The starting design was a 70-residue, three-helix minibinder that lay across a helix and the adjoining strands of RuvA, a bacterial Holliday junction branch migration protein. The structures and effects described here were all computed, not measured.

RuvA sequence: ANIRSRKVGKFMYEYLKGLVTAVSPYYVVLEVQGVGYQLQVANPYRYTESTTDIVQIYVYQAVRDTDITLFGFYDLDEKQIFQKLISVSGIG

Starting binder: DNPKEVAKEIVEQFKGMSLESAKKAYKDSVGPAFYVVEDNPEEKEKLSKFVKPLYKEYLKILEEKEKEEQ

Folding the sequences together gives this model.
Amino acid sequence: ANIRSRKVGKFMYEYLKGLVTAVSPYYVVLEVQGVGYQLQVANPYRYTESTTDIVQIYVYQAVRDTDITLFGFYDLDEKQIFQKLISVSGIG
Amino acid sequence: DNPKEVAKEIVEQFKGMSLESAKKAYKDSVGPAFYVVEDNPEEKEKLSKFVKPLYKEYLKILEEKEKEEQ
């Protein structure tokens, strides 16, 4: 495996702000400036489709050999816990 | 890393979070973390051993704070 790619400084999404345009069993779609981002979330039904309510979803881009996944976190506290968990495993 | 110290760091960053919201936030963070380390056995093992002790210390601090606020 290429461990160096996980330690190279890259631009990462901190969060995205936009409209929730779809809610599915495993993900939501957040539309930002005309672009629909598919965000994998633990509980998609915390989100409600809206044409007017701007929602901020915190993001982590996970890159694997077989896919790229954008994880969405309901709030900053949830993402910070996630970041601590991966830090103690040795990724950070 | 020390689970007690890491839990303290996490809780110190919170603002006005209920105990139930804090439990949900932790549980929802675990899956993504395991996804990220899934292909590295050493990292996966380390995370597996750390998740439960960390949650225990995390809840301990949060429950203490809730009692102080009542």

The binder's second helix made most of the contacts, with Ser29, Pro32, Ala33 and Val36 gathered around RuvA's Phe82. The first helix ran along the target's Asp77, Ile81 and Lys84, and the third reached its Leu85, Val88 and Ser89. Salt bridges to the target's Arg46, Arg64 and Lys84 edged this largely hydrophobic patch.

The first round made two substitutions in the binder, Ala33Val and Glu38Thr. Ala33 had rested on RuvA's Phe82 and Leu85, and Glu38, in a loop, had paired with its Arg64. Predicted affinity was far lower, and the variant could not be placed reliably. A branched valine may have crowded the interface, though the lost charge could also have mattered.

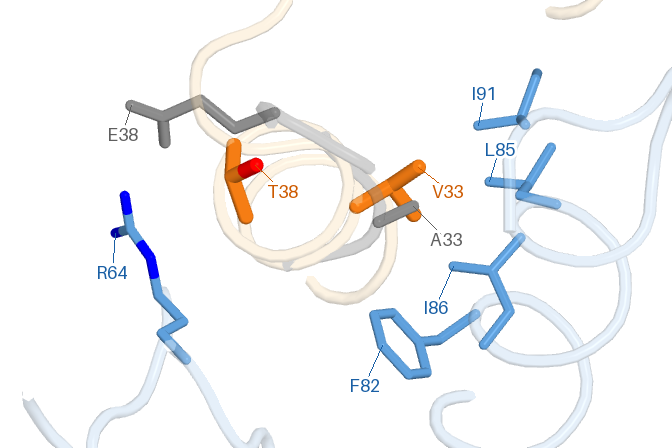
Ala33Val and Glu38Thr near RuvA's Arg64, Phe82 and Leu85, with old side chains gray, new ones orange and target residues blue. Each close-up shows one of several predicted models, with close polar atoms joined by dashes; only those that persist from model to model count as bonds in the text.

Next, Glu9Phe replaced the salt-bridge partner of RuvA's Lys84, and Pro32Phe a residue seated on its Phe71, Phe73 and Phe82. The pair gave much lower predicted affinity. Phe9 lay against the target's Gln80 and Lys84, while Phe32 left Phe71 and reached Gln40, Val41 and Ala42. The ring may have been too large for proline's seat, but the salt bridge disappeared as well.

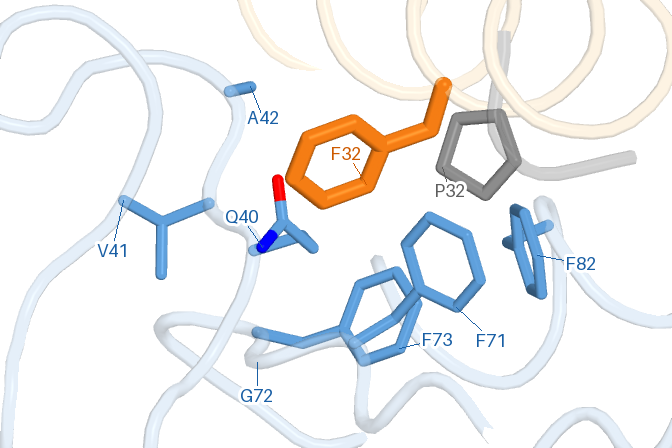
Pro32Phe among RuvA's Gln40, Val41, Ala42, Phe71, Phe73 and Phe82.

The third round combined Val6Arg, Gln13Glu and Glu38Tyr, at positions touching the target's Lys84, Gln80 and Arg64, respectively. Predicted affinity came out far lower, with no dependable binding arrangement. An arginine beside Lys84 could have been repelled, but the three effects could not be separated.

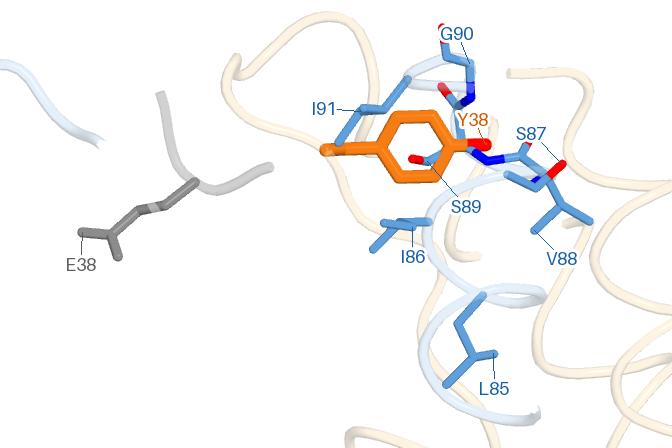
Glu38Tyr, with the variant laid onto the earlier design's pose, shown with RuvA's Leu85 through Ile91.

Gln13His and Pro32Trp then altered the contacts with RuvA's Gln80 and its three clustered phenylalanines. This variant had lower predicted affinity. His13 hydrogen-bonded to the target's Asp77 and Gln80, and Trp32 spread toward Gln40, Val41 and Ala42 while losing Phe73. Several other contacts shifted, suggesting that the bulky indole had nudged the binder aside.

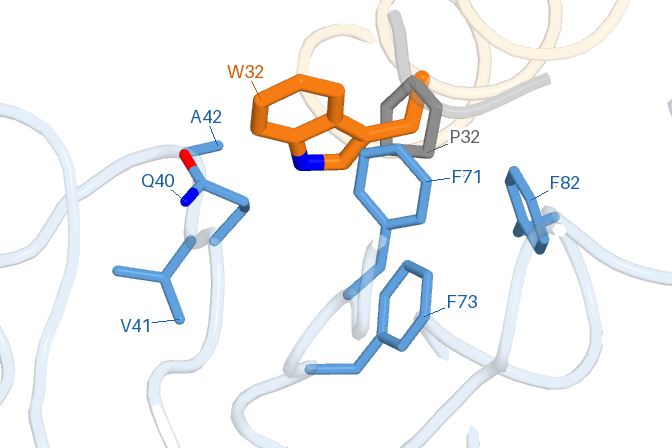
Pro32Trp beside RuvA's Gln40, Val41, Ala42, Phe71, Phe73 and Phe82.

In the fifth round came Ile10Tyr, Gln13Glu and Ala25Pro. Ile10 had sat against the target's Ile81 and Lys84, Gln13 against Gln80, and Ala25 against Glu78. Again predicted affinity was lower. Glu13 formed a salt bridge with RuvA's Lys84 and Pro25 added a contact with Asp77, but Tyr10 only grazed Ile81. Lost packing and a proline within a helix were both plausible costs.

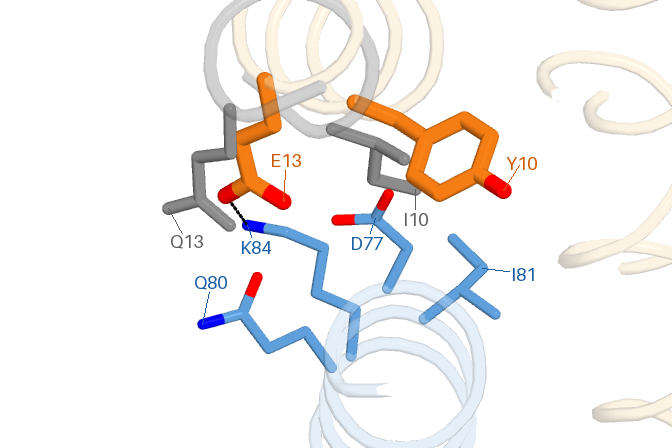
Ile10Tyr and Gln13Glu opposite RuvA's Asp77, Gln80, Ile81 and Lys84.

Ser29Glu was paired with Glu43His. Ser29 had hydrogen-bonded to the backbone of RuvA's Glu78 while nestling against Ile81 and Phe82, and Glu43 had touched Ser89. Predicted affinity was far lower, and the binder's position became uncertain. A glutamate probably fitted poorly in that tight, partly hydrophobic spot beside another acid.

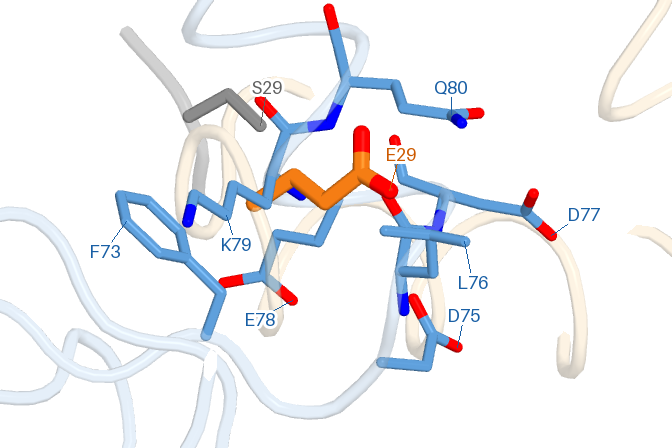
Ser29Glu, with the variant laid onto the earlier design's pose, near RuvA's Phe73, Asp77 and Glu78.

The seventh round tried Glu38Asp, shortening the partner of the target's Arg64, and Tyr58Glu, removing a ring from its Ile81. Predicted affinity was essentially unchanged. Asp38 hardly reached Arg64 and Glu58 made no lasting contact, so neither original interaction seemed essential. The starting design remained the best design so far.

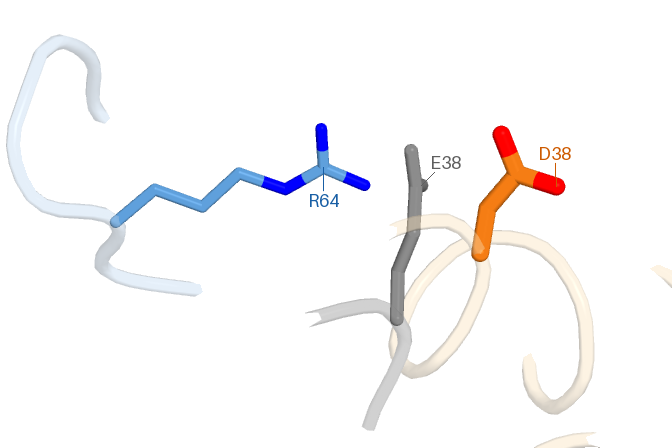
Glu38Asp and RuvA's Arg64.

Ser29His, Tyr35Phe and Leu47Phe followed. Ser29 had sat by RuvA's Glu78, Ile81 and Phe82, Tyr35 had lain on its strands and hydrogen-bonded to Asp67 and Thr69, and Leu47 had touched Leu85. The result was far lower predicted affinity and no trustworthy placement. Crowding at position 29 was one likely cause, although the missing hydroxyl or the ring at 47 may have contributed.

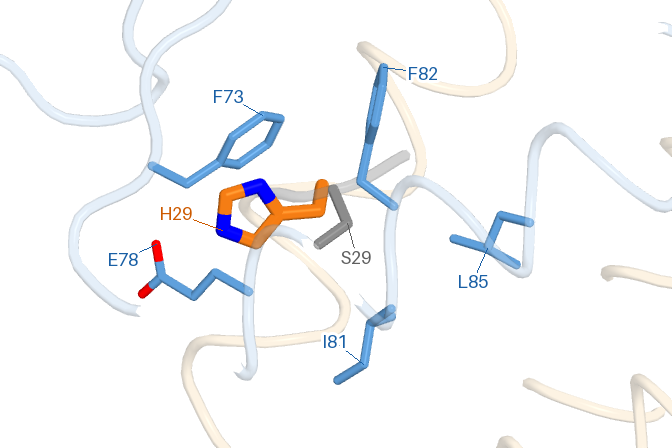
Ser29His amid RuvA's Phe73, Glu78, Ile81, Phe82 and Leu85.

Val30Phe and Phe50Leu changed a residue that brushed the target's Leu85 and another that leaned on Val88. Together they left predicted affinity lower. Both new side chains kept those contacts, and the binder's Val36 lost touch with RuvA's Tyr60. These small differences offered no clear explanation.

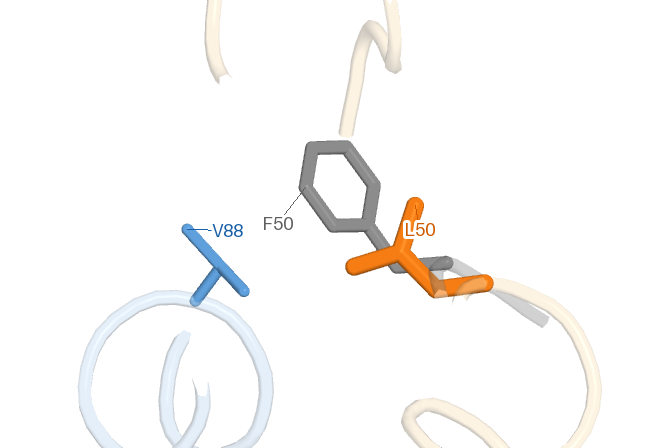
Phe50Leu against RuvA's Val88.

The tenth round introduced Phe14Leu and Lys24His. Phe14 had covered the target's Asp77 and Ile81, and Lys24 had stood close to the similarly charged Arg46. Predicted affinity was higher, making this the best design so far. Leu14 kept Ile81, and the largely uncharged His24 still touched Arg46, plausibly with less repulsion. The first helix also resettled, with Ile10 reaching RuvA's Leu85 and Gln13 hydrogen-bonding to Asp77, so either substitution could have helped.

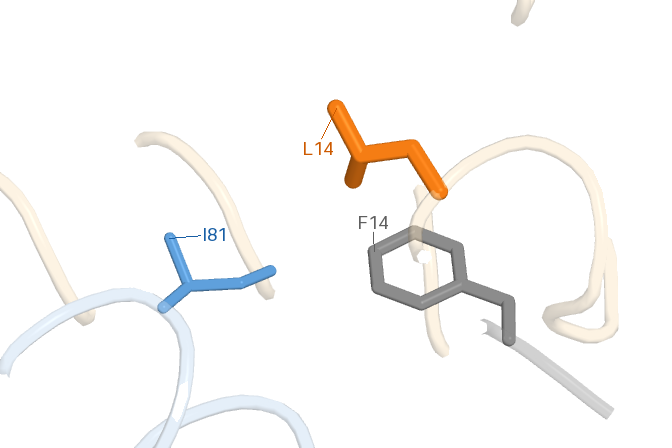
Phe14Leu beside RuvA's Ile81, with the old binder laid onto the new pose.

On that background came Asp1Gln and Pro32Leu. Asp1 had no stable contact, while Pro32 now touched RuvA's Ala42 as well as the three phenylalanines. Predicted affinity was higher again, and both substitutions were kept. Gln1 stayed free, whereas Leu32 retained all of proline's partners and added Val41. Leucine probably filled this hydrophobic hollow without overfilling it, and it also suits a helix better.

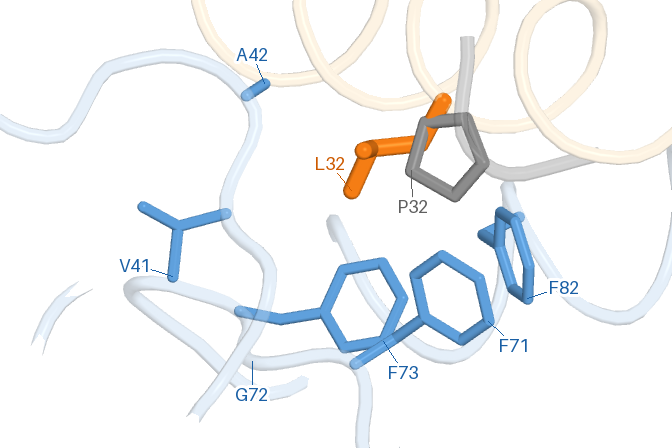
Pro32Leu among RuvA's Val41, Ala42, Phe71, Phe73 and Phe82.

Ile10Phe and Leu32Trp then enlarged the residue on the target's Lys84 and Leu85 and the one in that hollow. Predicted affinity was much lower. Phe10 added RuvA's Ile81, and Trp32 again gained Gln40 at the expense of Phe73. Every variant with an aromatic at 32 had now fared worse, which pointed to a size limit, though each carried a second substitution.

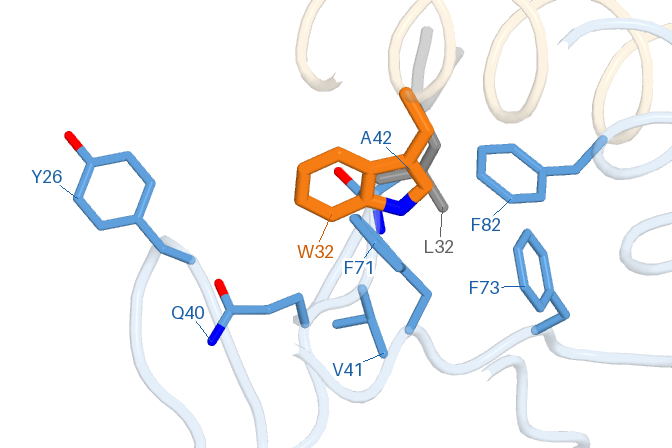
Leu32Trp with RuvA's Gln40, Val41, Ala42, Phe71, Phe73 and Phe82.

The thirteenth round joined His24Glu, facing RuvA's Arg46, with Ser29Ala, at the hydrogen bond to Glu78, and Leu32Asn, in the hollow. Predicted affinity hardly moved, and none was carried forward. Glu24 touched Arg46 without forming a salt bridge, Ala29 kept Ile81 and Phe82, and Asn32 lost only Val41. Size may have mattered more than polarity at 32, unless gains and losses canceled.

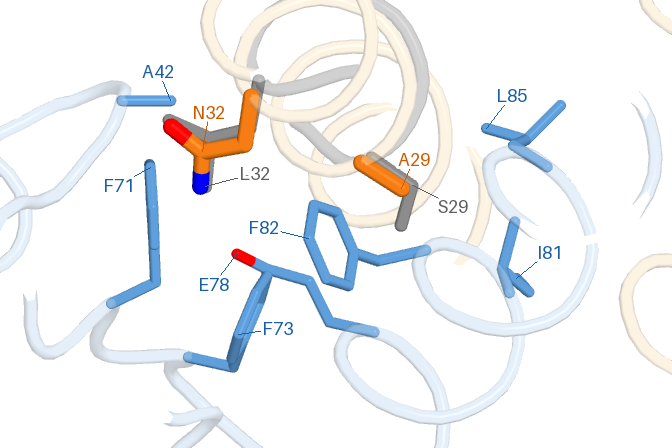
Leu32Asn and Ser29Ala near RuvA's Ala42, Phe71, Phe73, Ile81 and Phe82.

Ser29Arg and Leu47Gln came next, replacing the serine by the target's Glu78 and the leucine on its Leu85. Far lower predicted affinity followed. Arg29 formed a salt bridge with Glu78, and Gln47 hydrogen-bonded to the backbone of Leu85. However, the binder's Asp28 lost its salt bridge to Arg46, and its Val30 and Ala33 came off Leu85, as though the long arginine had pried the helix away.

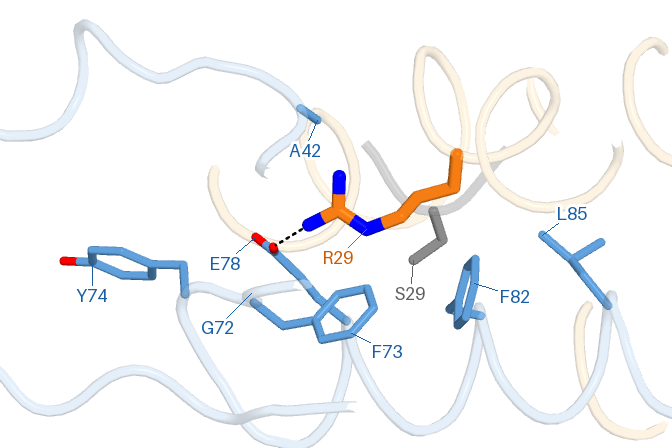
Ser29Arg among RuvA's Ala42, Phe73, Glu78, Phe82 and Leu85.

Leu47Gln was also tried with Ala25His, which replaced a methyl group resting on RuvA's Glu78. Here predicted affinity was lower. His25 hydrogen-bonded to the target's Asp75 and touched Asp77 and Glu78, while Gln47 again bonded to the Leu85 backbone. These polar contacts may not have repaid the loss of leucine's hydrophobic packing.

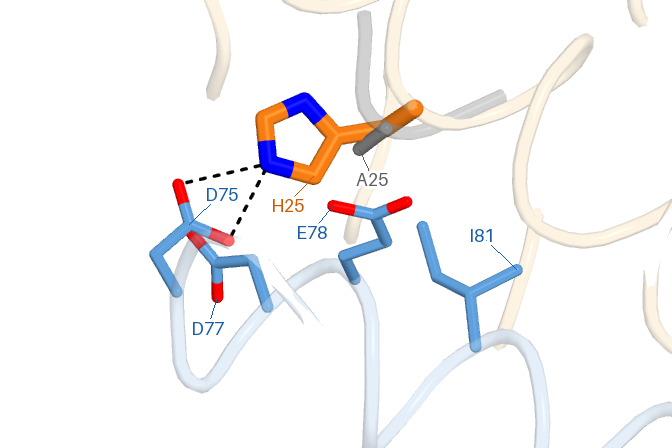
Ala25His beside RuvA's Asp75, Asp77, Glu78 and Ile81.

The sixteenth round shrank three side chains with Ser29Ala, Val36Ala and Glu43Gly. Ser29 still bonded to RuvA's Glu78, Val36 touched Phe71, Phe82 and Ile91 and made a backbone hydrogen bond to Arg64, and Glu43 lay on Ile91. Predicted affinity was higher. Ala29 kept Ile81 and Phe82, Ala36 kept both phenylalanines, and Gly43 only skimmed Gly90 and Ile91. The binder's Gln1 now made backbone hydrogen bonds with the target's Ser87 and Ser89. Removing bulk perhaps let that loop resettle, though no single substitution could be credited.

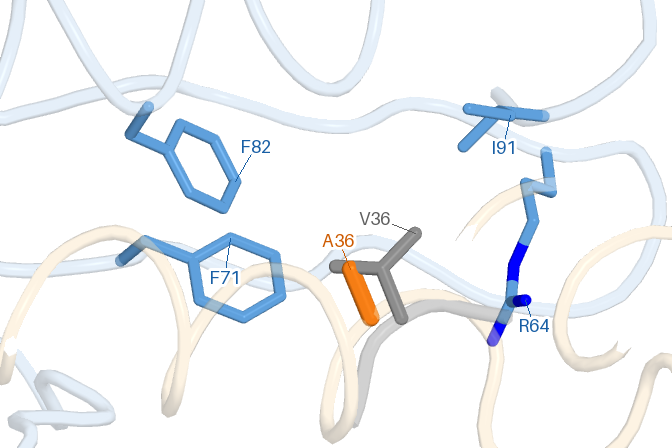
Val36Ala near RuvA's Arg64, Phe71, Phe82 and Ile91.

That variant was the best overall, with a confidently modelled interface and far higher predicted affinity than the start. It carried Asp1Gln, Phe14Leu, Lys24His, Ser29Ala, Pro32Leu, Val36Ala and Glu43Gly.

Final binder: QNPKEVAKEIVEQLKGMSLESAKHAYKDAVGLAFYAVEDNPEGKEKLSKFVKPLYKEYLKILEEKEKEEQ

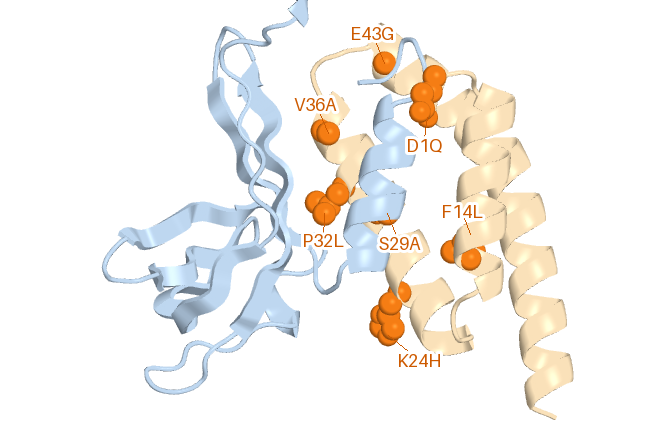
The final complex, with RuvA pale blue, the binder pale orange and side chains differing from the start as orange spheres.

Taken together, the predictions favored a binder helix fitted closely over RuvA's Phe71, Phe73, Ile81, Phe82 and Leu85. They favored small side chains at binder positions 25, 29, 33 and 36, with leucine at 32 in the hollow. Aliphatic residues at 10, 14 and 47 and phenylalanine at 50 completed the hydrophobic surface. At the rim, the favored design had Gln13 hydrogen-bonding to the target and Asp28 paired with Arg46, with no positive charge beside it at 24. Variants with aromatics at 10 or 32, large residues at 29 or glutamine at 47 were all disfavored, even when they gained salt bridges or hydrogen bonds. Because substitutions always came in groups, these preferences remained inferences, firmest at 29 and 32.